# Designing a minibinder for a MarR-type protein

A tryptophan sits just beyond a pair of prolines on our target, an HTH marR-type domain-containing protein from Marinobacterium. Nearby lie lysines, a tyrosine and an arginine-rich helix.

Target sequence: MKPRLREHTVTTWARLVRTETTLIDRVQKALKAAKLPPLGWYDVLLELKRAPGGELRQYEIGAQTLLTKYNLSRLVDRLQREGLVERHACAEDGRGNLVRITAAGVELLQRMWPVYGAVLEQQFESRLSADEILALDNILQKLD

Starting binder, 71 residues: GEAALERRLEEIARRLDEVEEAGDREKLRAFVERAWEIVDSSHPDSPAAKDLKLEFSWVLDKLDRHDEANR

Predicted complex (target, then binder):
Amino acid sequence: MKPRLREHTVTTWARLVRTETTLIDRVQKALKAAKLPPLGWYDVLLELKRAPGGELRQYEIGAQTLLTKYNLSRLVDRLQREGLVERHACAEDGRGNLVRITAAGVELLQRMWPVYGAVLEQQFESRLSADEILALDNILQKLD
Amino acid sequence: GEAALERRLEEIARRLDEVEEAGDREKLRAFVERAWEIVDSSHPDSPAAKDLKLEFSWVLDKLDRHDEANR
């Protein structure tokens, strides 16, 4: 193997990966401690809530998440069984079902946010200056 | 190795959904508790195993809330 990388490239990469994993784990632990569902539920429900009319075609869900198609399909099935989303057949163009967030789904988002947001405040925001957050955002945008 | 692990975890996840849909809360709790032990003994630290255990935890919490409401 022949790539020549600067010393800080490798150590910074490793820290980025570890830091993301650690922060997500802290959120998941806080949600579990509050007896709330896993973070993936929040991500899907929020994506739906932000969509026009609170709905998306099932294949459009997850454009903003890291879930695999298999795990996403299982998750949508679970959300429907819990009454947090509804599916409706879309006959207009045959491209699959529409998925819409329910009032119970919106209520769950409202219950989860105080727990999730508290972790973000305590473990991320409070540890960085406003300038550092902006700089980090700019740096991460270069990696898109 | 990792492909076999993923297939095994997907089978457990599929079975969880089946048992939950059957509606028998005692069988569901027993399944989840056993499945948790199997996942912990086999591959406790894989990302897929951690995600599945979060699902297990939520199912047990829901079952506990139901039991508390019926007391």

Every structure and outcome here comes from prediction, with nothing measured at the bench. Each variant carries substitutions in the binder and is compared with the parent, the best design so far.

## Variant 1

What do K53V, S57E and V59A do to helix 3?

Result: The variant ranks far worse, with no reliable pose. In the parent, S57 rests against target K32, V59 grazes target R78, and K53 has no lasting partner. These modest contacts do not explain the loss.

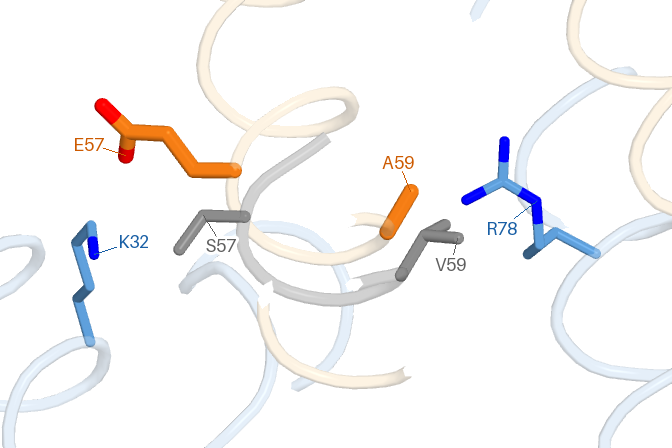
S57E and V59A near target K32 and R78, with old side chains gray, new ones orange and target residues blue. Here and below, any dashes link polar atoms that lie close in one sampled model; a bond that most other predictions lack is treated as absent in the text.

## Variant 2

How does the binder fare with E21R and D61E?

Result: It is expected to be a stronger binder and becomes the parent. R21 packs against target R81 despite their like charges, replacing a salt bridge. E61 still lies against target K35 but loses its charge pairing. Binder E20 takes over target R81 from D17, and E55 gains a bridge to target R78. This rearrangement may outweigh the losses.

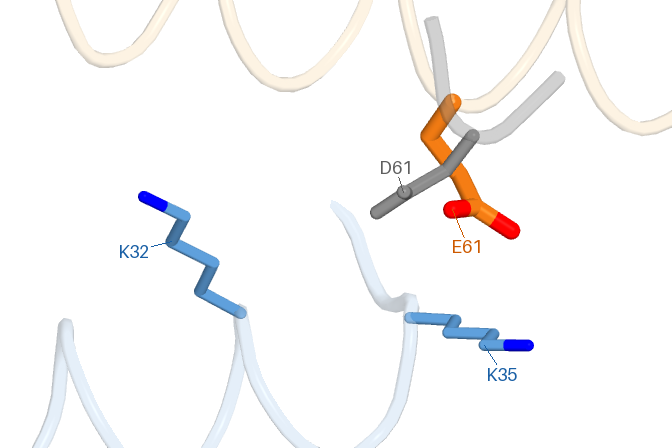
D61E beside target K32 and K35.

## Variant 3

What follows from R14E, D17E and E61V?

Result: The modelled interface deteriorates sharply, and no placement is convincing. In the parent, R14 brushes target Y70, D17 bridges target R74 and R78, and E61 meets target K35. A longer acid at 17 may fit the arginines poorly, or valine may suit the lysine less well.

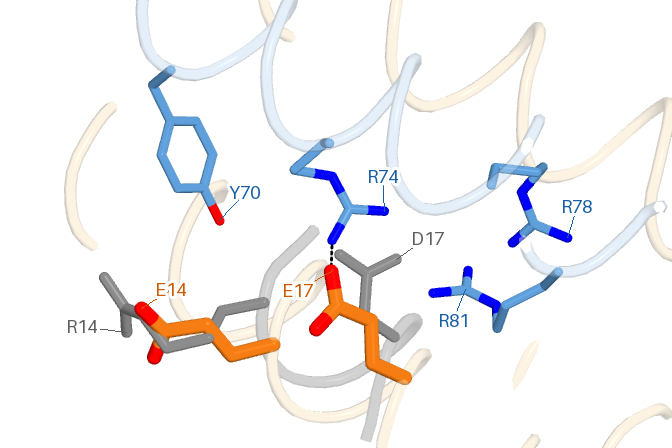
D17E and R14E with target Y70, R74, R78 and R81.

## Variant 4

What happens with E37P in helix 2 and A48N and D51E in helix 3?

Result: This variant ranks better, and all three substitutions carry forward. None of the original residues has a steady contact. Now N48 hydrogen-bonds to target N71 and the longer E51 reaches target L67, while binder P37 remains unengaged. Extending the interface plausibly helps.

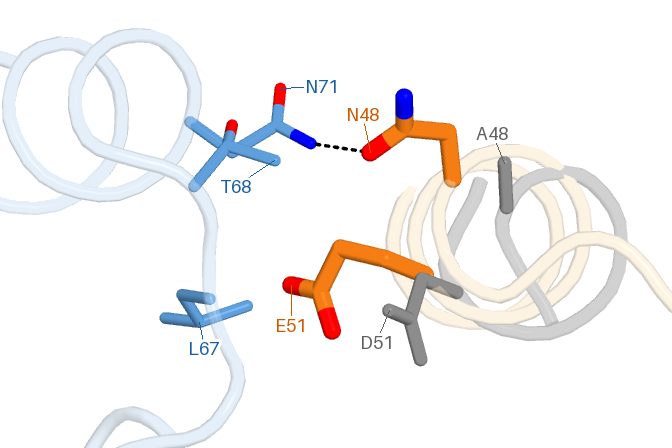
D51E and A48N near target L67, T68 and N71.

## Variant 5

How do L16I, E20A and N48L affect the design?

Result: A much weaker binder is expected, and its pose is uncertain. Alanine cannot make E20's salt bridges to target R78 and R81, nor leucine N48's hydrogen bond to target N71. Either loss could matter. L16 only skims target R74 and R78 in the parent.

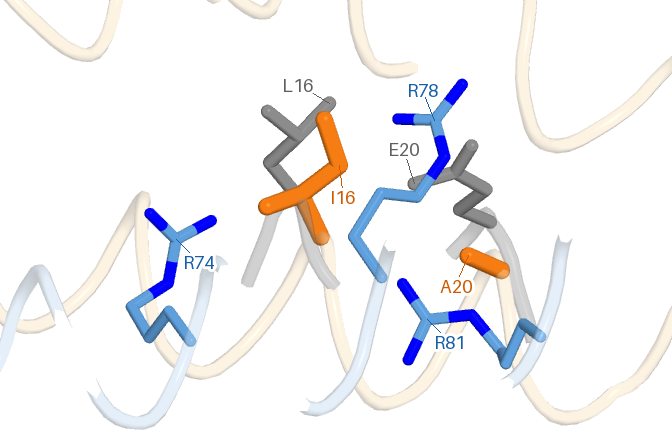
E20A and L16I facing target R74, R78 and R81.

## Variant 6

What comes of pairing E10R with S57E?

Result: The modelled interface improves, giving a new parent. R10 packs on target Y70, as glutamate does. Where serine by now only grazes target K32, E57 lies along it and forms a salt bridge, the likeliest source of the gain. S57E alone therefore seems unlikely to explain variant 1.

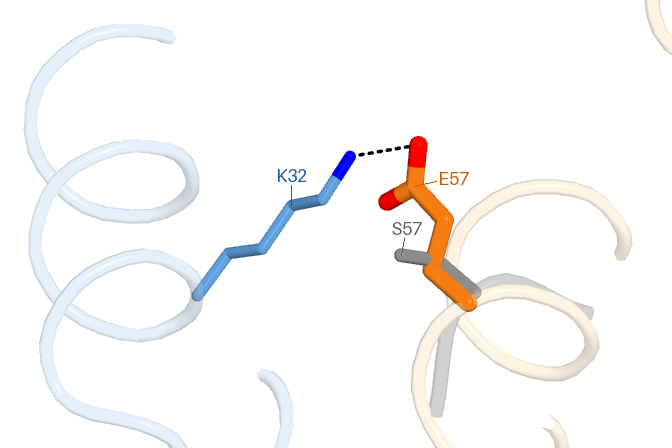
S57E beside target K32.

## Variant 7

Where do L16R, E55Q and E61W lead?

Result: The design ranks far worse and docks differently. Neutral Q55 loses the bridges to target R74 and R78, and R16 gives up leucine's light touch on them. Position 61 leaves target K35, its tryptophan settling on target Q28 and P38. Removing an acid and adding a base probably suits the arginines poorly.

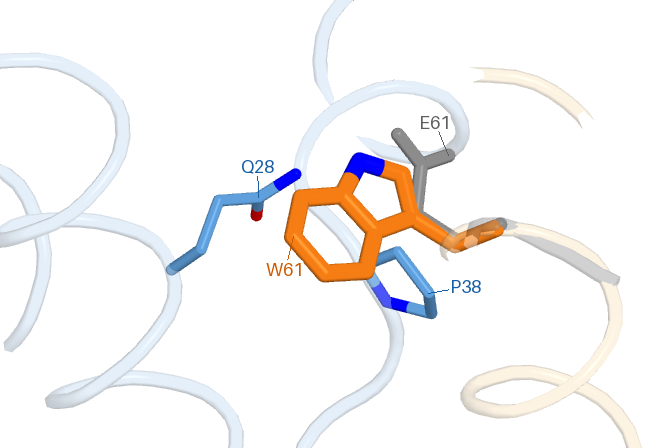
E61W with target Q28 and P38, the parent laid onto the variant's pose.

## Variant 8

What is the effect of R10M with W58A?

Result: Predicted binding is far weaker, with no dependable pose. The parent's W58 spreads its rings over target L36, P37, P38 and W41, a nonpolar patch that alanine is too small to cover. That is the probable cause, although R10M also alters a contact with target Y70.

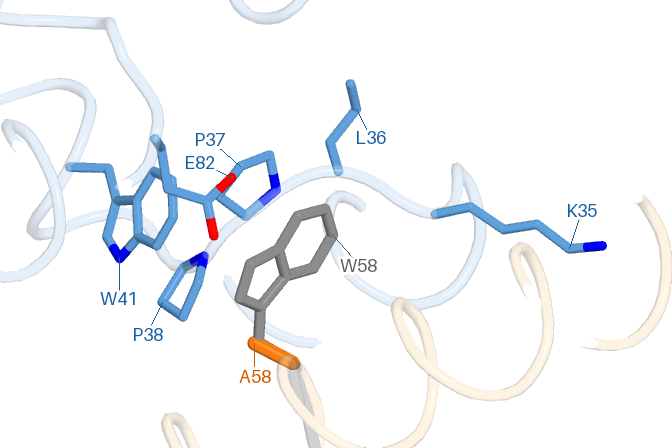
W58A, laid onto the parent's pose, with target K35, L36, P37, P38, W41 and E82.

## Variant 9

What do two aspartates, R14D and E55D, bring?

Result: The ranking is essentially unchanged, so the parent stays. Unlike the glancing R14, D14 packs on target Y70 and hydrogen-bonds to it. Binder A13 and the backbone of R10 also engage that tyrosine. D55 keeps the bridges to target R74 and R78 and packs on the latter. Gains and hidden costs may cancel.

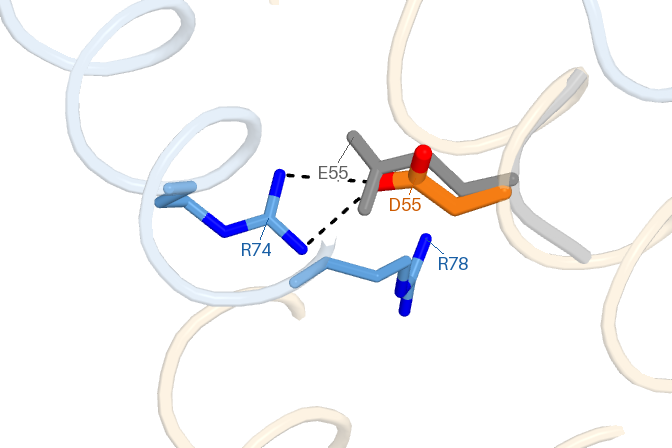
E55D facing target R74 and R78.

## Variant 10

And if E55D comes with L16F?

Result: This combination ranks worse. D55 again bridges both target arginines, and R10's backbone bonds to target Y70. F16 grazes target R74 but loses leucine's touch on R78. These small changes offer no clear explanation.

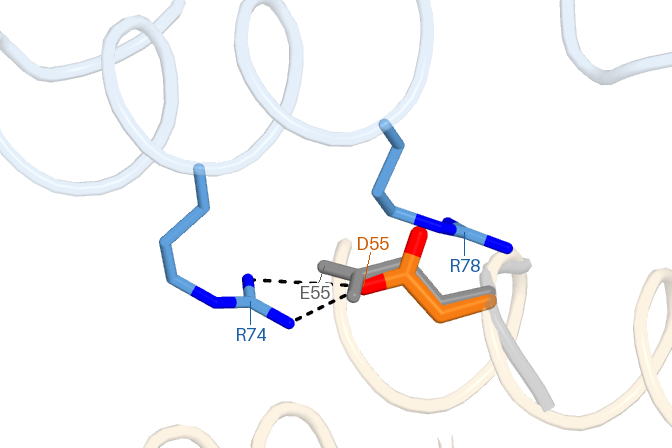
E55D with target R74 and R78.

## Variant 11

How does the design respond to D17E, L54V and E61K?

Result: The modelled interface deteriorates severely, leaving the pose unresolved. Valine has less reach than L54, which packs on target Q28 and P38, and K61 would put a positive charge beside target K35. D17E again alters a partner of target R74 and R78. Any of the three could contribute.

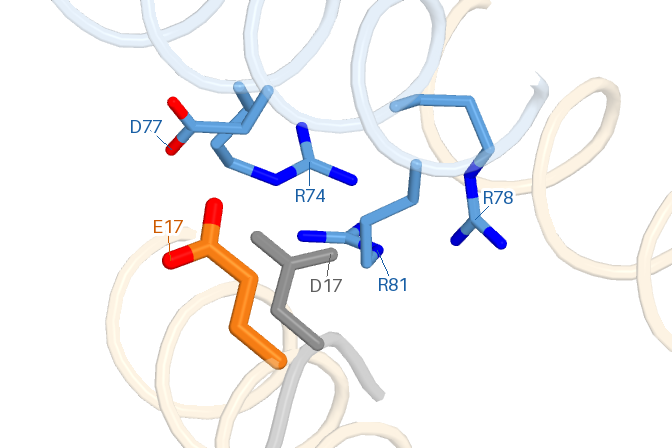
D17E near target R74, D77, R78 and R81.

## Variant 12

What do E55Q and R65W do together?

Result: The variant is expected to be a far weaker binder and finds no settled position. R65W replaces an arginine that hydrogen-bonds to the backbone of target K35. E55Q removes the charge facing target R74 and R78, as in variant 7, suggesting that this charge matters.

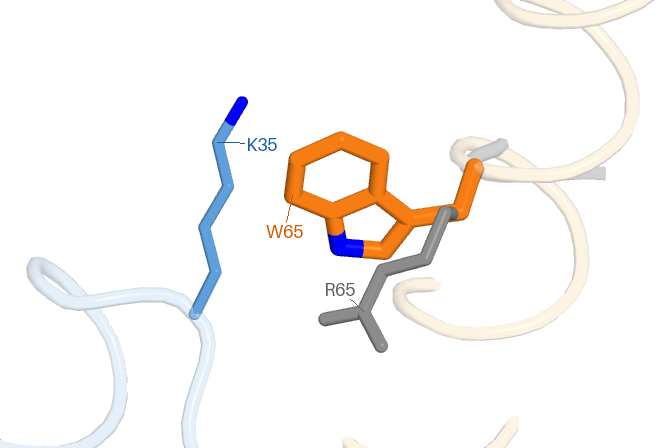
R65W beside target K35, laid onto the parent's pose.

## Variant 13

What is the outcome of R10M, W58F and K62H?

Result: It ranks far worse, without a trustworthy pose. Phenylalanine offers less surface to the patch around target P38 and W41, and mostly neutral histidine is a poor stand-in for K62's bridge to target E82. R10M, at target Y70, recurs from variant 8 and cannot be cleared.

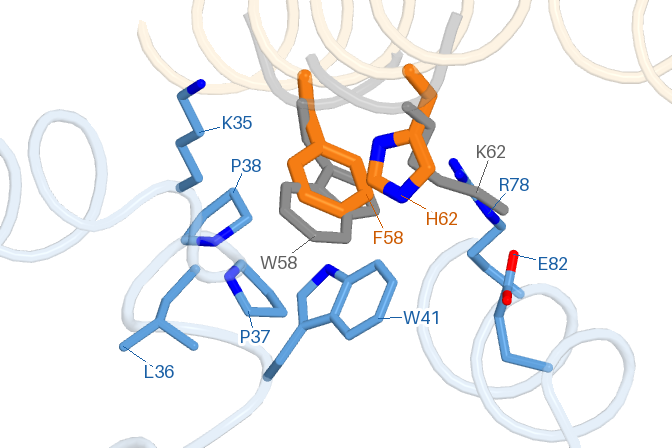
W58F and K62H with target K35, L36, P37, P38, W41, R78 and E82.

## Variant 14

How do R14D, L16F and N48D combine?

Result: A stronger binder is expected, and it becomes the parent. The contacts of D14, A13 and R10 with target Y70 return as in variant 9. D48 preserves the hydrogen bond to target N71, F16 only skims target R74 and R78, and E51 leaves target L67. The closer fit around the tyrosine may pay off with E55 retained, but no substitution is tested alone.

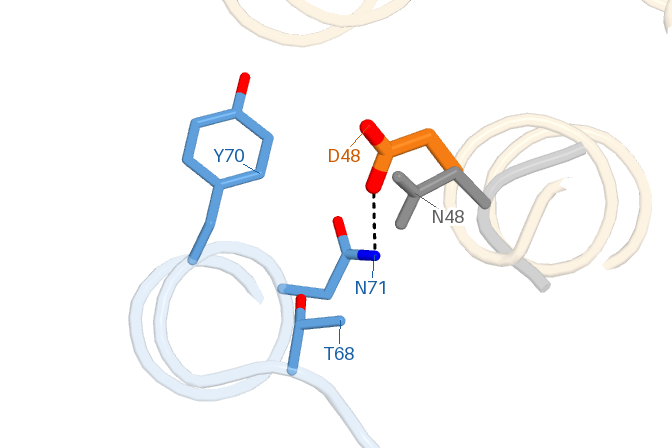
N48D near target T68, Y70 and N71.

## Variant 15

What happens on shortening two side chains with A13G and E57D?

Result: The modelled interface deteriorates. Without alanine's methyl group, G13 hardly reaches target Y70 and R74, and glycine may also loosen the helix. D57 keeps the bridge to target K32 but stops packing against it. New contacts from F16 to target R78 and E51 to target L67 apparently fail to compensate.

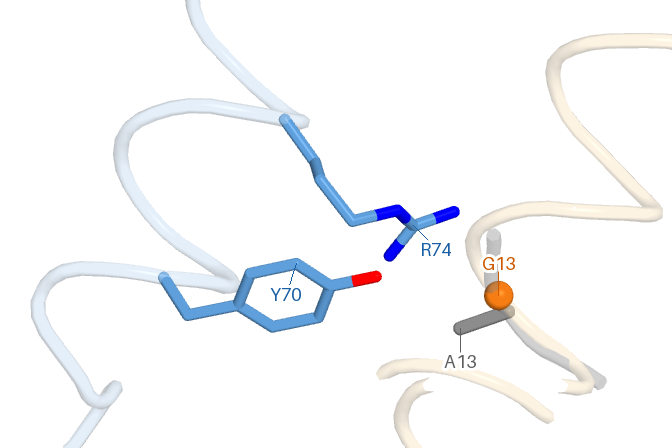
A13G beside target Y70 and R74.

## Variant 16

What do D48N and K62D change?

Result: The variant ranks far worse. N48 still hydrogen-bonds to target N71, as in earlier parents. D62 loses lysine's bridge to target E82 and finds no other partner, making this charge reversal the likelier cause.

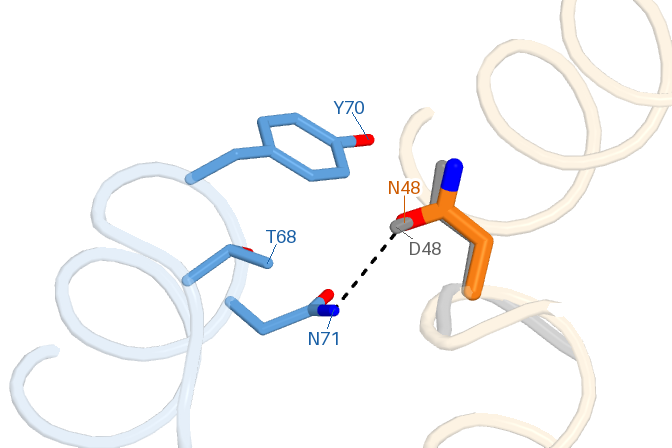
D48N with target T68, Y70 and N71.

## Variant 17

How does the binder take A13I and L52Q?

Result: It is expected to be a much weaker binder. I13 still packs on target Y70 and R74, Q52 turns a faint contact with target R74 into a hydrogen bond, and E55 bonds to target W41. However, R10's backbone bond to target Y70 and E51's packing on target N71 disappear. Isoleucine may crowd the site, or glutamine may disturb the binder's own packing.

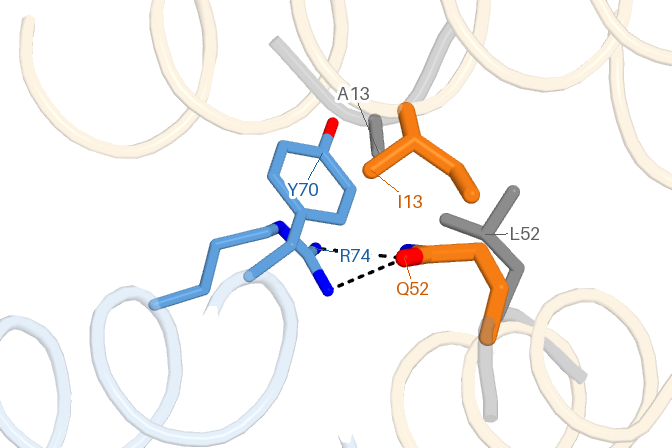
A13I and L52Q near target Y70 and R74.

## Variant 18

What follows from E51Q, E57D and E61I in helix 3?

Result: The modelled interface deteriorates greatly. Position 51 shifts from target N71 to L67, while D57 keeps both contacts with target K32 and I61 still packs on target K35. Farther away, R10's backbone bond and A13's packing on target Y70 are lost, and K62 nears the like-charged target R78. Removing two acids may unsettle the fit on this basic surface.

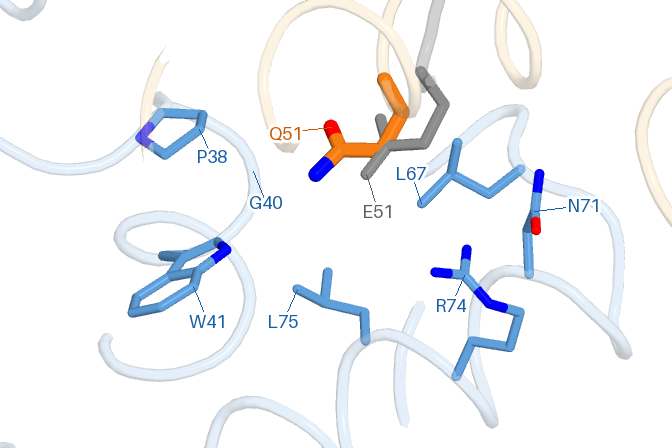
E51Q among target P38, G40, W41, L67, N71, R74 and L75.

## What this target wants

Variant 14 is the best design, ranking far better than the start with a confidently predicted interface. It carries E10R, R14D, L16F, E21R, E37P, A48D, D51E, S57E and D61E.

Final sequence: GEAALERRLREIADRFDEVERAGDREKLRAFVERAWPIVDSSHPDSPDAKELKLEFEWVLEKLDRHDEANR

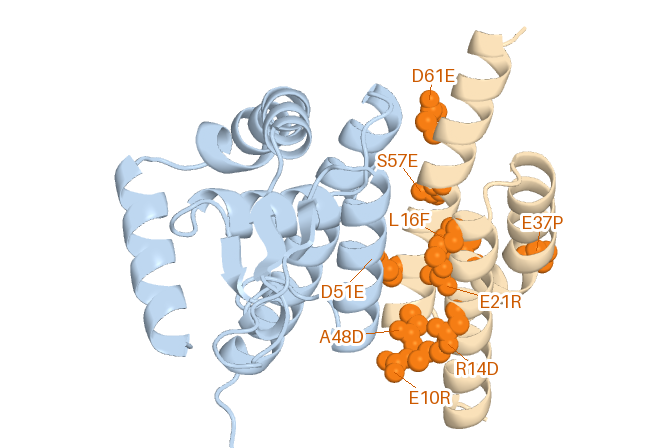
The final complex, target pale blue and binder pale orange, with side chains that differ from the start as orange spheres.

Since substitutions always come in groups, these preferences are inferences. The predictions favor a large aromatic at binder position 58, with L54 alongside, over the nonpolar patch around target P38 and W41. They favor acids at 17, 20 and 55 facing target R74, R78 and R81, and glutamates at 57 and 61 against target K32 and K35. Binder K62 supplies the opposite charge to target E82, and R65 bonds to the backbone of target K35.

Around target Y70, the favored arrangement is R10, a small alanine at 13 and a hydrogen-bonding aspartate at 14. Target N71 takes a polar partner at 48, with E51 packed nearby.

The predictions argue against shrinking W58, removing the charge at 20, 55 or 62, lengthening D17, and putting glycine or isoleucine at 13. Variants with nonpolar or basic residues at 61 also rank far worse. An added hydrogen bond does not ensure a better ranking, so judge each substitution by the whole modelled interface.